# A nanobody against the DUF1292 domain-containing protein

## The starting interface

The starting design was a nanobody (VHH) set against a helix and a neighbouring strand of its target, a DUF1292 domain-containing protein from Lactobacillaceae. All structures and outcomes described here were predicted by a model, and none was measured in an experiment.

Target sequence: MTEEHVLFNPGDAIANAHDYNAVYQSAQIYKHKHPHALFIVSETDGKPYVLFDQADQTEETKDSKKYRVIKKM

Starting nanobody: QVQLQESGGGLVQAGGSLRLSCTTSGRTSSINILSWFRQAPGEEREFVGAIEIGRDDIDYADSVKGRFTISRDNAKNTFYLQMNSLKTEDTAVYYCAALARPSPGSSEVSSYWGQGTQVTVSS

Co-folded model of the target and the binder:
């Protein structure tokens, strides 16, 4: 599968956890309040999975980070 | 950390009413969404309704809209689900859930769940 990358500001993180299922549960709580797609992403091995709202996706800036997409919801 | 405890479940006749409570404790100021979910035996967990803190924005699942009402008492750190016009299809274990903002640099879980309270609606 082709790896997809997206840019977000880390301060916009909705949730994070090393356990994928915990982040997924956070996404389920969040998505019913927000119409946009959600991204579960990772930065590097050993770092937690992170949840972002597509509405917070950004351009490359000094504050942004590049994340690998794990799941779109 | 956030702790959630549901109460108020029980047996009620169809057409009746019941109010569930969810008491929150711990780092409650970090909570940004409070939600109710329910799960009937053999079924997946189903969204019931949620409030986004700070926006006073409340959503309900279509199946409960007009019958269920979410409210809060900030002084008591308590989140309520008022259930009216109950149907046998509303029988389930009801869970309170919270989504809290992550602490900077934290790897802690940001979602928290109660243990559930049983609601049984008899015909």
């Amino acid at each position: 599968m082709t790896e997809e990358h997206v840019l977000f500001n880390p301060g916009d993180a909705i949730a994070n956890a090393h356990d994928y299922n915990a982040v997924y549960q956070s996404a389920q709580i969040y998505k019913h309040k927000h119409p946009h797609a959600l991204f579960i992403v990772s930065e590097t091995d050993g770092k937690p999975y992170v949840l972002f709202d597509q509405a917070d996706q950004t351009e490359e800036t000094k504050d942004s980070k590049k994340y690998r997409v794990i799941k779109k919801m | 950390q956030v702790q959630l405890q549901e109460s108020g479940g029980g047996l009620v006749q169809a057409g009746g009413s019941l109010r569930l409570s969810c008491t929150t404790s711990g780092r409650t100021s970090s909570i940004n969404i409070l939600s109710w979910f329910r799960q009937a035996p053999g079924e997946e967990r189903e969204f019931v309704g949620a409030i986004e803190i700070g926006r006073d924005d409340i959503d309900y699942a279509d199946s409960v809209k007009g019958r269920f009402t979410i409210s809060r008492d900030n002084a008591k750190n308590t989140f309520y689900l008022q259930m009216n016009s109950l149907k046998t299809e509303d029988t389930a274990v009801y869970y309170c859930a919270a989504l809290a903002r992550p602490s900077p640099g934290s790897s802690e879980v940001s979602s928290y769940w109660g243990q559930g309270t049983q609601v049984t609606v008899s015909s």

Residues are numbered sequentially along each chain, without an antibody numbering scheme.

Ile29 on the target's helix was surrounded by the binder's Ile33 (CDR1), Phe37 and Trp113 (framework), and Ala97 and Leu99 (CDR3). Further along the helix, target Lys33 formed salt bridges with Asp57 and Asp59 of CDR2. CDR3 also reached the target's strand at Ile14, Ala15 and Asn16.

## The loops around the target's helix

Round 1 introduced D57E+L99H, which left the nanobody about as likely to bind, by the model. In CDR2, Glu57 kept none of the aspartate's contacts with target Lys33. In CDR3, Leu99 had rested against target Ile14, Ser26, Ile29 and Tyr30, whereas the more polar His99, in a different pose, lay against Gln25 and hydrogen-bonded to Ser26. The starting sequence remained the working design.

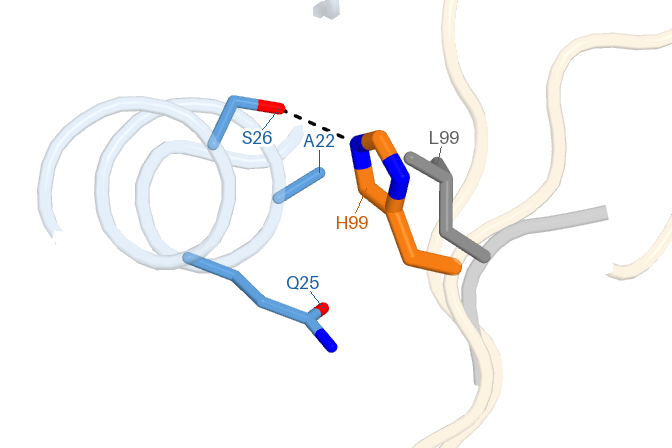
L99H beside target Ala22, Gln25 and Ser26, with the old binder laid onto the new pose, the old side chain in gray, the new in orange and target residues in blue. In every panel, a dashed line is a polar contact in that particular model; the text goes by what most predictions agree on, which may be fewer bonds.

In round 2, the CDR2 mutations A50Q+R55N+I58N made binding less likely in the model and were dropped. Ala50 had sat against target Lys33, while Arg55 and Ile58 only grazed target His34 and Lys33, respectively. The variant could not be placed reliably. Glutamine may have been too large for the alanine's space, but its effect was not isolated.

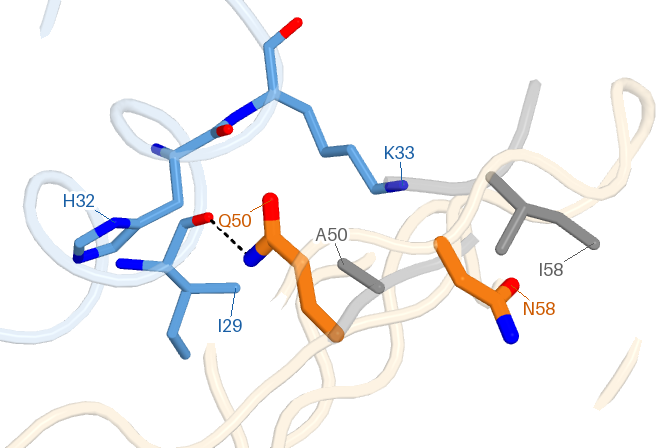
A50Q and I58N with target Ile29, His32 and Lys33.

Round 3 tried L99Y+E108L in CDR3, and the model rated it less likely to bind than the working design. Leu99 had spanned the target's strand and helix, and Glu108 had only brushed target Asn16. No dependable pose emerged. A bulky tyrosine may have crowded the site, though replacing an acid with leucine could also have mattered.

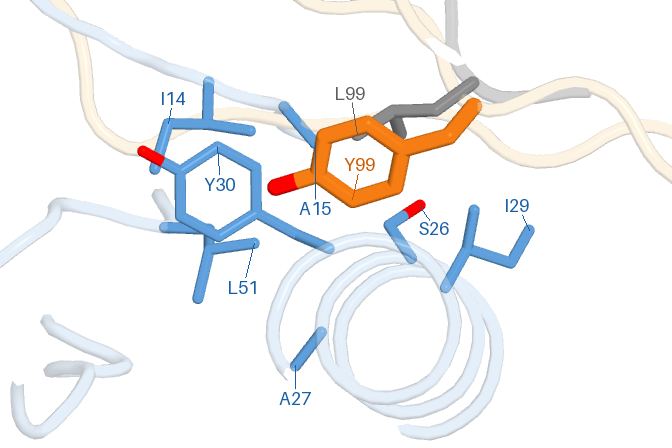
L99Y laid onto the earlier pose, among target residues including Ile14, Ser26, Ile29 and Tyr30.

With I58D+L99V+S111W, round 4 lowered the predicted chance of binding, and the working design stood. Ile58 had been peripheral, but Ser111 in CDR3 had hydrogen-bonded to target Ser26. Tryptophan removed that hydroxyl and added bulk, while valine shortened the side chain at 99. The model found no convincing placement, so neither can be singled out.

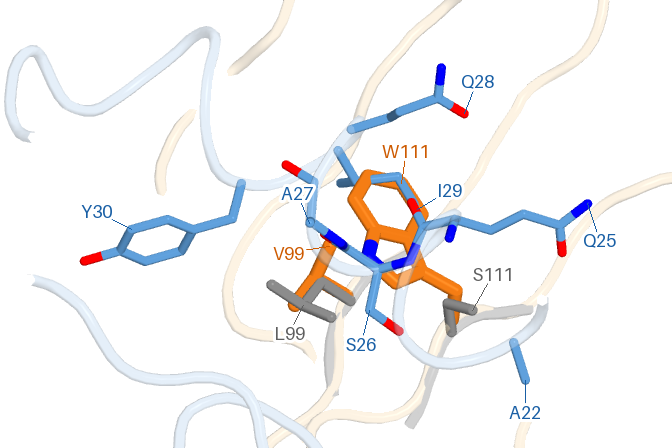
S111W and L99V laid onto the earlier pose, near target residues including Gln25, Ser26 and Ile29.

Round 5, D57P+A100V+S106R, made no appreciable difference to the modelled likelihood of binding and was not kept. Pro57 lost the salt bridge to target Lys33 but retained the backbone hydrogen bond. In CDR3, Val100 skimmed target Ile14 as alanine had, and Arg106 lost the serine's backbone hydrogen bond to target Asn16. Together with round 1, this suggested that the Asp57 salt bridge was dispensable.

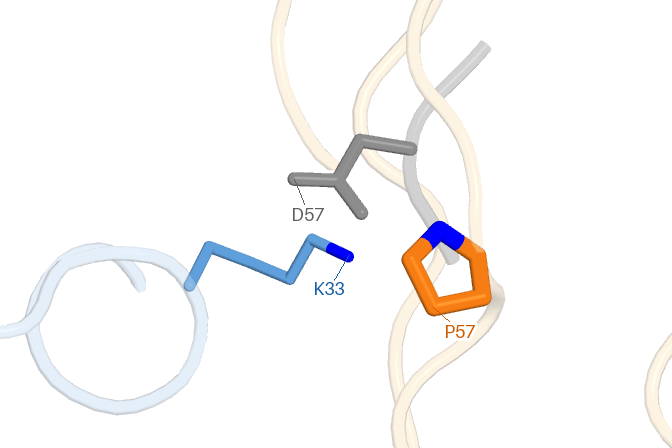
D57P beside target Lys33.

The round 6 variant, S35F+I51R+I58V, was less likely to bind, by the model, and was set aside. Ser35 in CDR1 had made only glancing contact with target Ile29, as had Ile51 and Ile58 in CDR2 with target Lys33. Without a trustworthy pose, the contacts offered no explanation. Large side chains at 35 and 51 might have disturbed the nanobody's own packing.

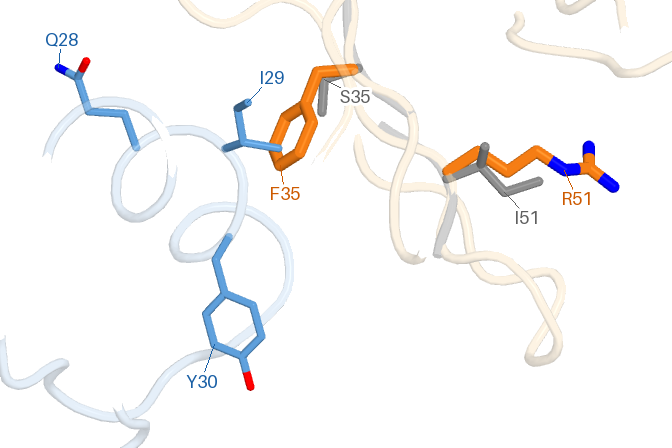
S35F and I51R laid onto the earlier pose, with target Gln28, Ile29 and Tyr30.

## CDR3 and the middle of the helix

Round 7 made the single mutation L99I, which the model judged more likely to bind, and this became the working design. Ile99 touched only target Ile29, and the pose shifted. Binder Ser35 now met target Ile29, Arg101 hydrogen-bonded to the backbone of target Ile14, and Ser107 settled against target Ala13. Binder Ile33, Ala50 and Asp57 stopped packing against target Lys33. Isoleucine branches closer to the backbone than leucine, and the benefit plausibly came from the way this reseated the nanobody.

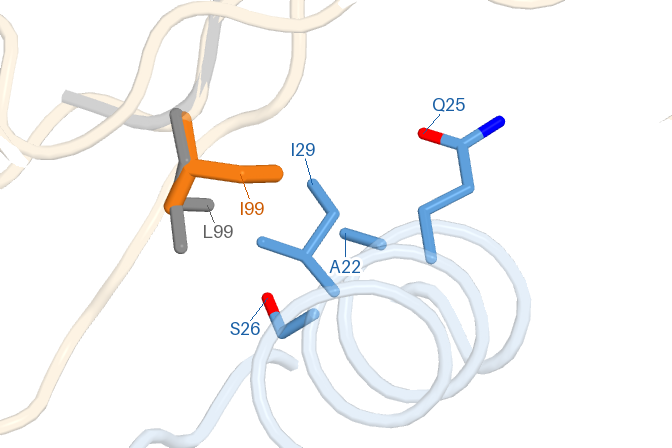
L99I with target Ala22, Gln25, Ser26 and Ile29, the old binder laid onto the new pose.

After I99T in round 8, predicted binding was about equally likely, so Ile99 stayed. Threonine, also branched but polar, traded packing against target Ile29 for a hydrogen bond to Gln25, and binder Ser35 lost its contact with Ile29. The polar contact may have offset the lost packing.

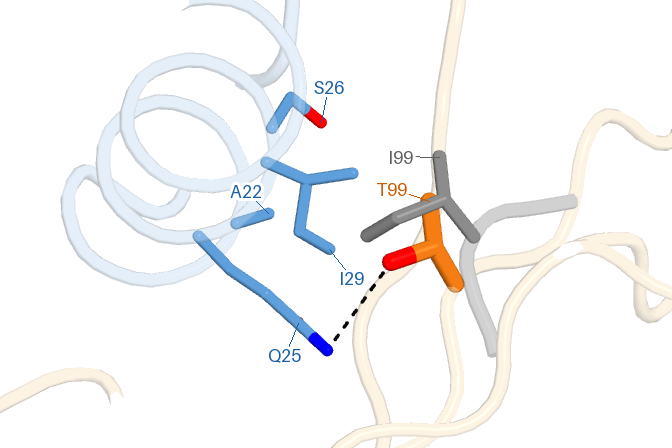
I99T with target Ala22, Gln25, Ser26 and Ile29.

Round 9 combined I33T+R101H+S111R and was far less likely to bind, by the model. Binder Ile33 had covered target Ile29 and Tyr30, Arg101 had bonded to the target's strand, and Ser111 had lain against target Ala22 while hydrogen-bonding to Gln25. The variant had no reliable pose and was discarded. Lost hydrophobic surface, shorter reach at 101 and crowding at 111 were all possible causes.

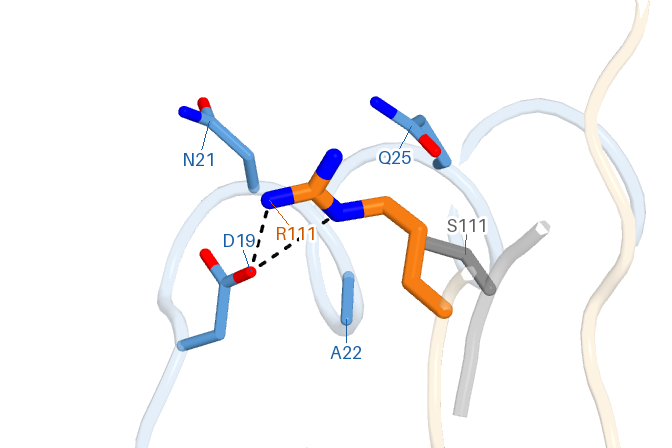
S111R with target Asp19, Asn21, Ala22 and Gln25.

## The strand edge and the Lys33 end of the helix

Round 10 brought E52F+I99L+S107P, raising the modelled likelihood of binding, and all three mutations entered the working design. In CDR2, Glu52 had formed a salt bridge with target Lys33, whereas Phe52 lay across Ile29, Tyr30 and Lys33, whose hydrocarbon surfaces suit an aromatic ring. The restored Leu99 reached target Gln25 and Ser26 as well as Ile29.

In CDR3, Pro107 gave up the serine's side-chain hydrogen bond to target Asn16 but packed there and kept the backbone pairing. Framework Arg45 gained a backbone hydrogen bond to target Gln28, while binder Ser35 left Ile29. Phe52 was a plausible contributor, though this round did not isolate it.

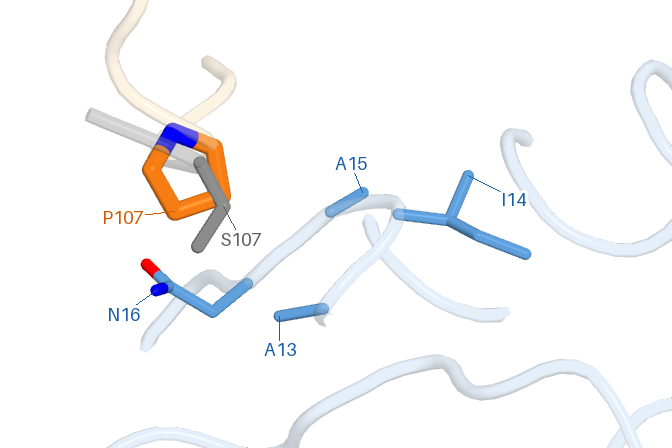
S107P beside target Ala13, Ile14, Ala15 and Asn16.

A98H, in round 11, made the nanobody much less likely to bind in the model and was not retained. Both alanine and histidine at this CDR3 position scarcely reached target Gln25. Elsewhere, binder Ile33 and Phe52 came off target Tyr30, while Asp59 and Tyr60 gained hydrogen bonds to target His32 and Val109 met target Ala22. The larger side chain probably acted indirectly, and the new contacts apparently could not replace the packing at Tyr30.

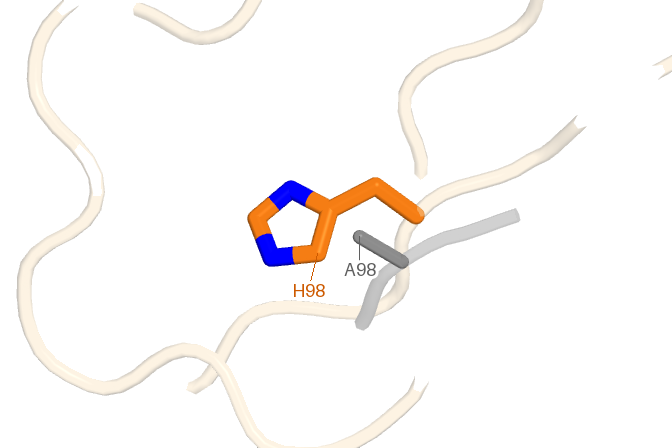
A98H, with no target residue close enough to be drawn.

Round 12 tested P107F+E108N, and the predicted chance of binding fell far below that of the working design. Pro107 had fitted against target Ala13, Ala15 and Asn16, with Glu108 at the margin. The model could not settle on a pose. Phenylalanine may have been too big to let the two backbones pair, although the change at 108 could have contributed.

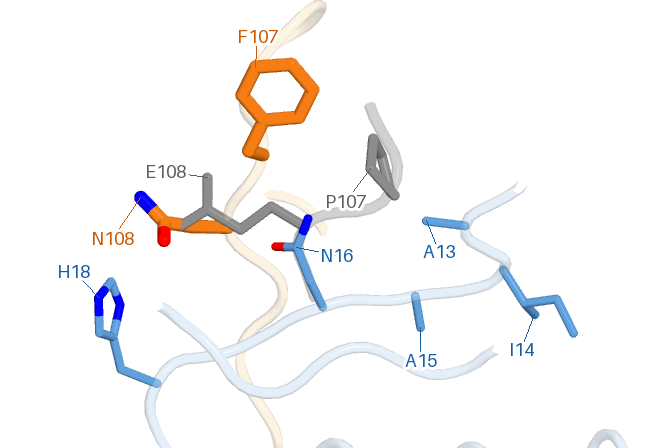
P107F and E108N laid onto the earlier pose, with target Ala13 to Asn16 and His18.

The model found the round 13 variant, D59W+R101F+V109H, far less likely to bind, and it was dropped. Trp59 lay against target His32 and Lys33 as aspartate had. His109 in CDR3 preserved the valine's contacts with target Ala15 and Asn16 and added a hydrogen bond to the Asn16 backbone. Phe101, having no side-chain donor, lost the arginine's hydrogen bonds to target Tyr30 and the Ile14 backbone. That was the most visible loss, though not a proven cause.

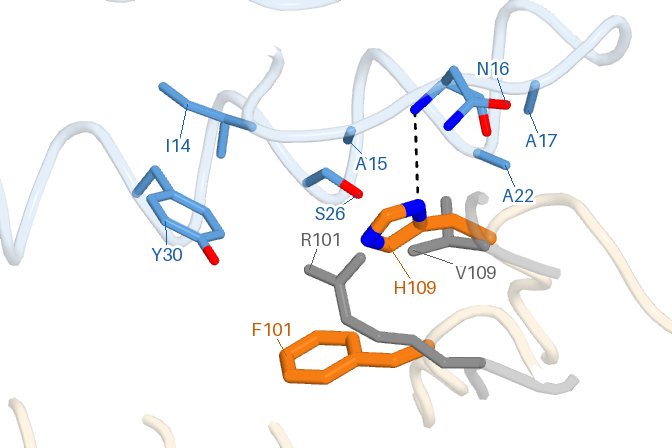
V109H and R101F with target residues including Ile14, Ala15, Asn16 and Tyr30.

In round 14, P107S+S110T gave a nanobody more likely to bind, by the model, and it became the working design. Ser107 regained its side-chain hydrogen bond to target Asn16, keeping the backbone pairing and the contacts with Ala13 and Ala15. At CDR3 position 110, neither serine nor threonine touched the target consistently. The restored bond is the simplest explanation, but an effect of Thr110 on the loop's shape cannot be excluded.

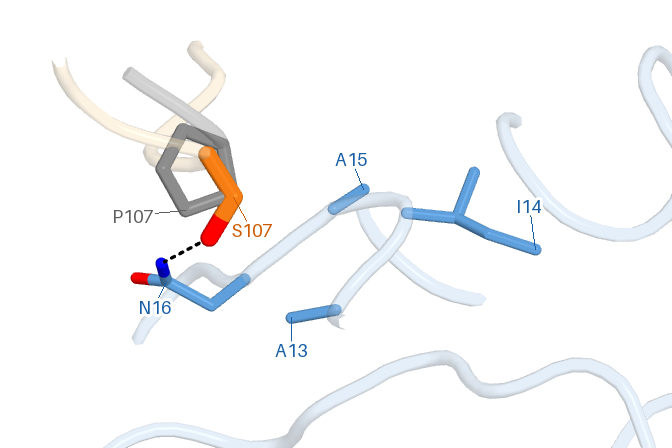
P107S beside target Ala13, Ile14, Ala15 and Asn16.

Round 15 applied F52L alone, and binding became far less likely in the prediction. Leu52 held none of the ring's contacts with target Ile29, Tyr30 and Lys33, and framework Phe37 also lost Ile29. This suggested that the site needed the ring's size and flat shape as well as hydrophobicity. Phe52 stayed.

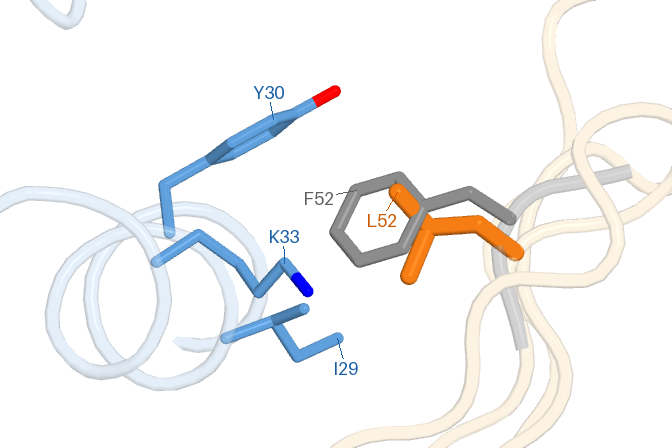
F52L with target Ile29, Tyr30 and Lys33.

F52Y+G54S+S107G, in round 16, was much less likely to bind according to the model and was not adopted. Phe52 had covered the target's helix, Ser107 had held its strand, and Gly54 in CDR2 had made no lasting contact. No credible pose was found. An ill-fitting hydroxyl at 52, an altered turn at 54 or a looser CDR3 without the serine could each have been responsible.

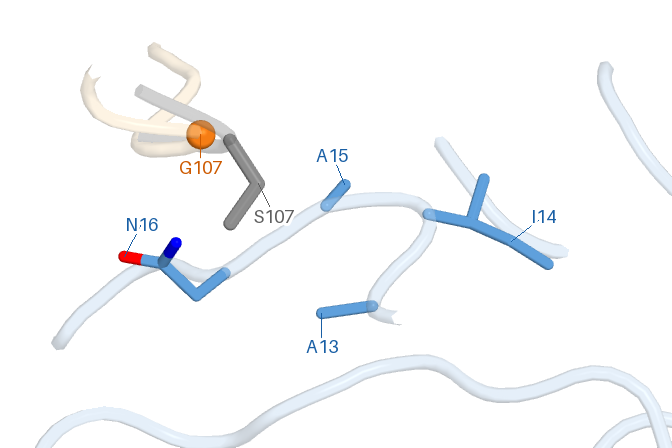
S107G beside target Ala13, Ile14, Ala15 and Asn16.

## The whole interface

The best design came from round 14 and was far more likely to bind than the start, by the model, with moderate confidence in its predicted interface. Because positions 99 and 107 had reverted, its net change was E52F+S110T.

Final nanobody: QVQLQESGGGLVQAGGSLRLSCTTSGRTSSINILSWFRQAPGEEREFVGAIFIGRDDIDYADSVKGRFTISRDNAKNTFYLQMNSLKTEDTAVYYCAALARPSPGSSEVTSYWGQGTQVTVSS

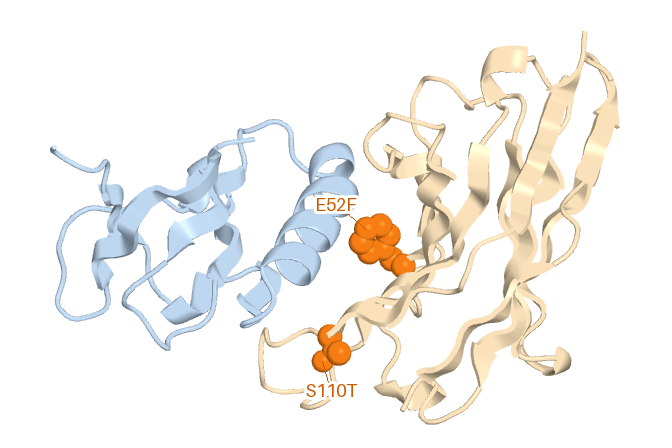
The final complex, with the target in pale blue, the binder in pale orange and side chains that differ from the start as orange spheres.

On the target's helix, the predictions favored hydrophobic cover for Ile29 and Tyr30, supplied by binder Phe52 and Ile33, with Phe37 and Phe47 also on Ile29. Phenylalanine over leucine at 52 was the clearest preference there. Binder position 99 accepted leucine, isoleucine or threonine, and a small polar Ser111 fitted beside target Ala22 and Gln25. Salt bridges to target Lys33 appeared replaceable.

On the strand, they favored CDR3 backbone pairing with target Asn16 through positions 107 and 109, with serine or proline at 107 and serine in the best design. Arg101 seemed worth keeping as a hydrogen-bond donor. The predictions argued directly against His98 and Leu52. Bulky residues at 107 or 111, and glycine at 107, also looked unfavorable, though these appeared only alongside other mutations.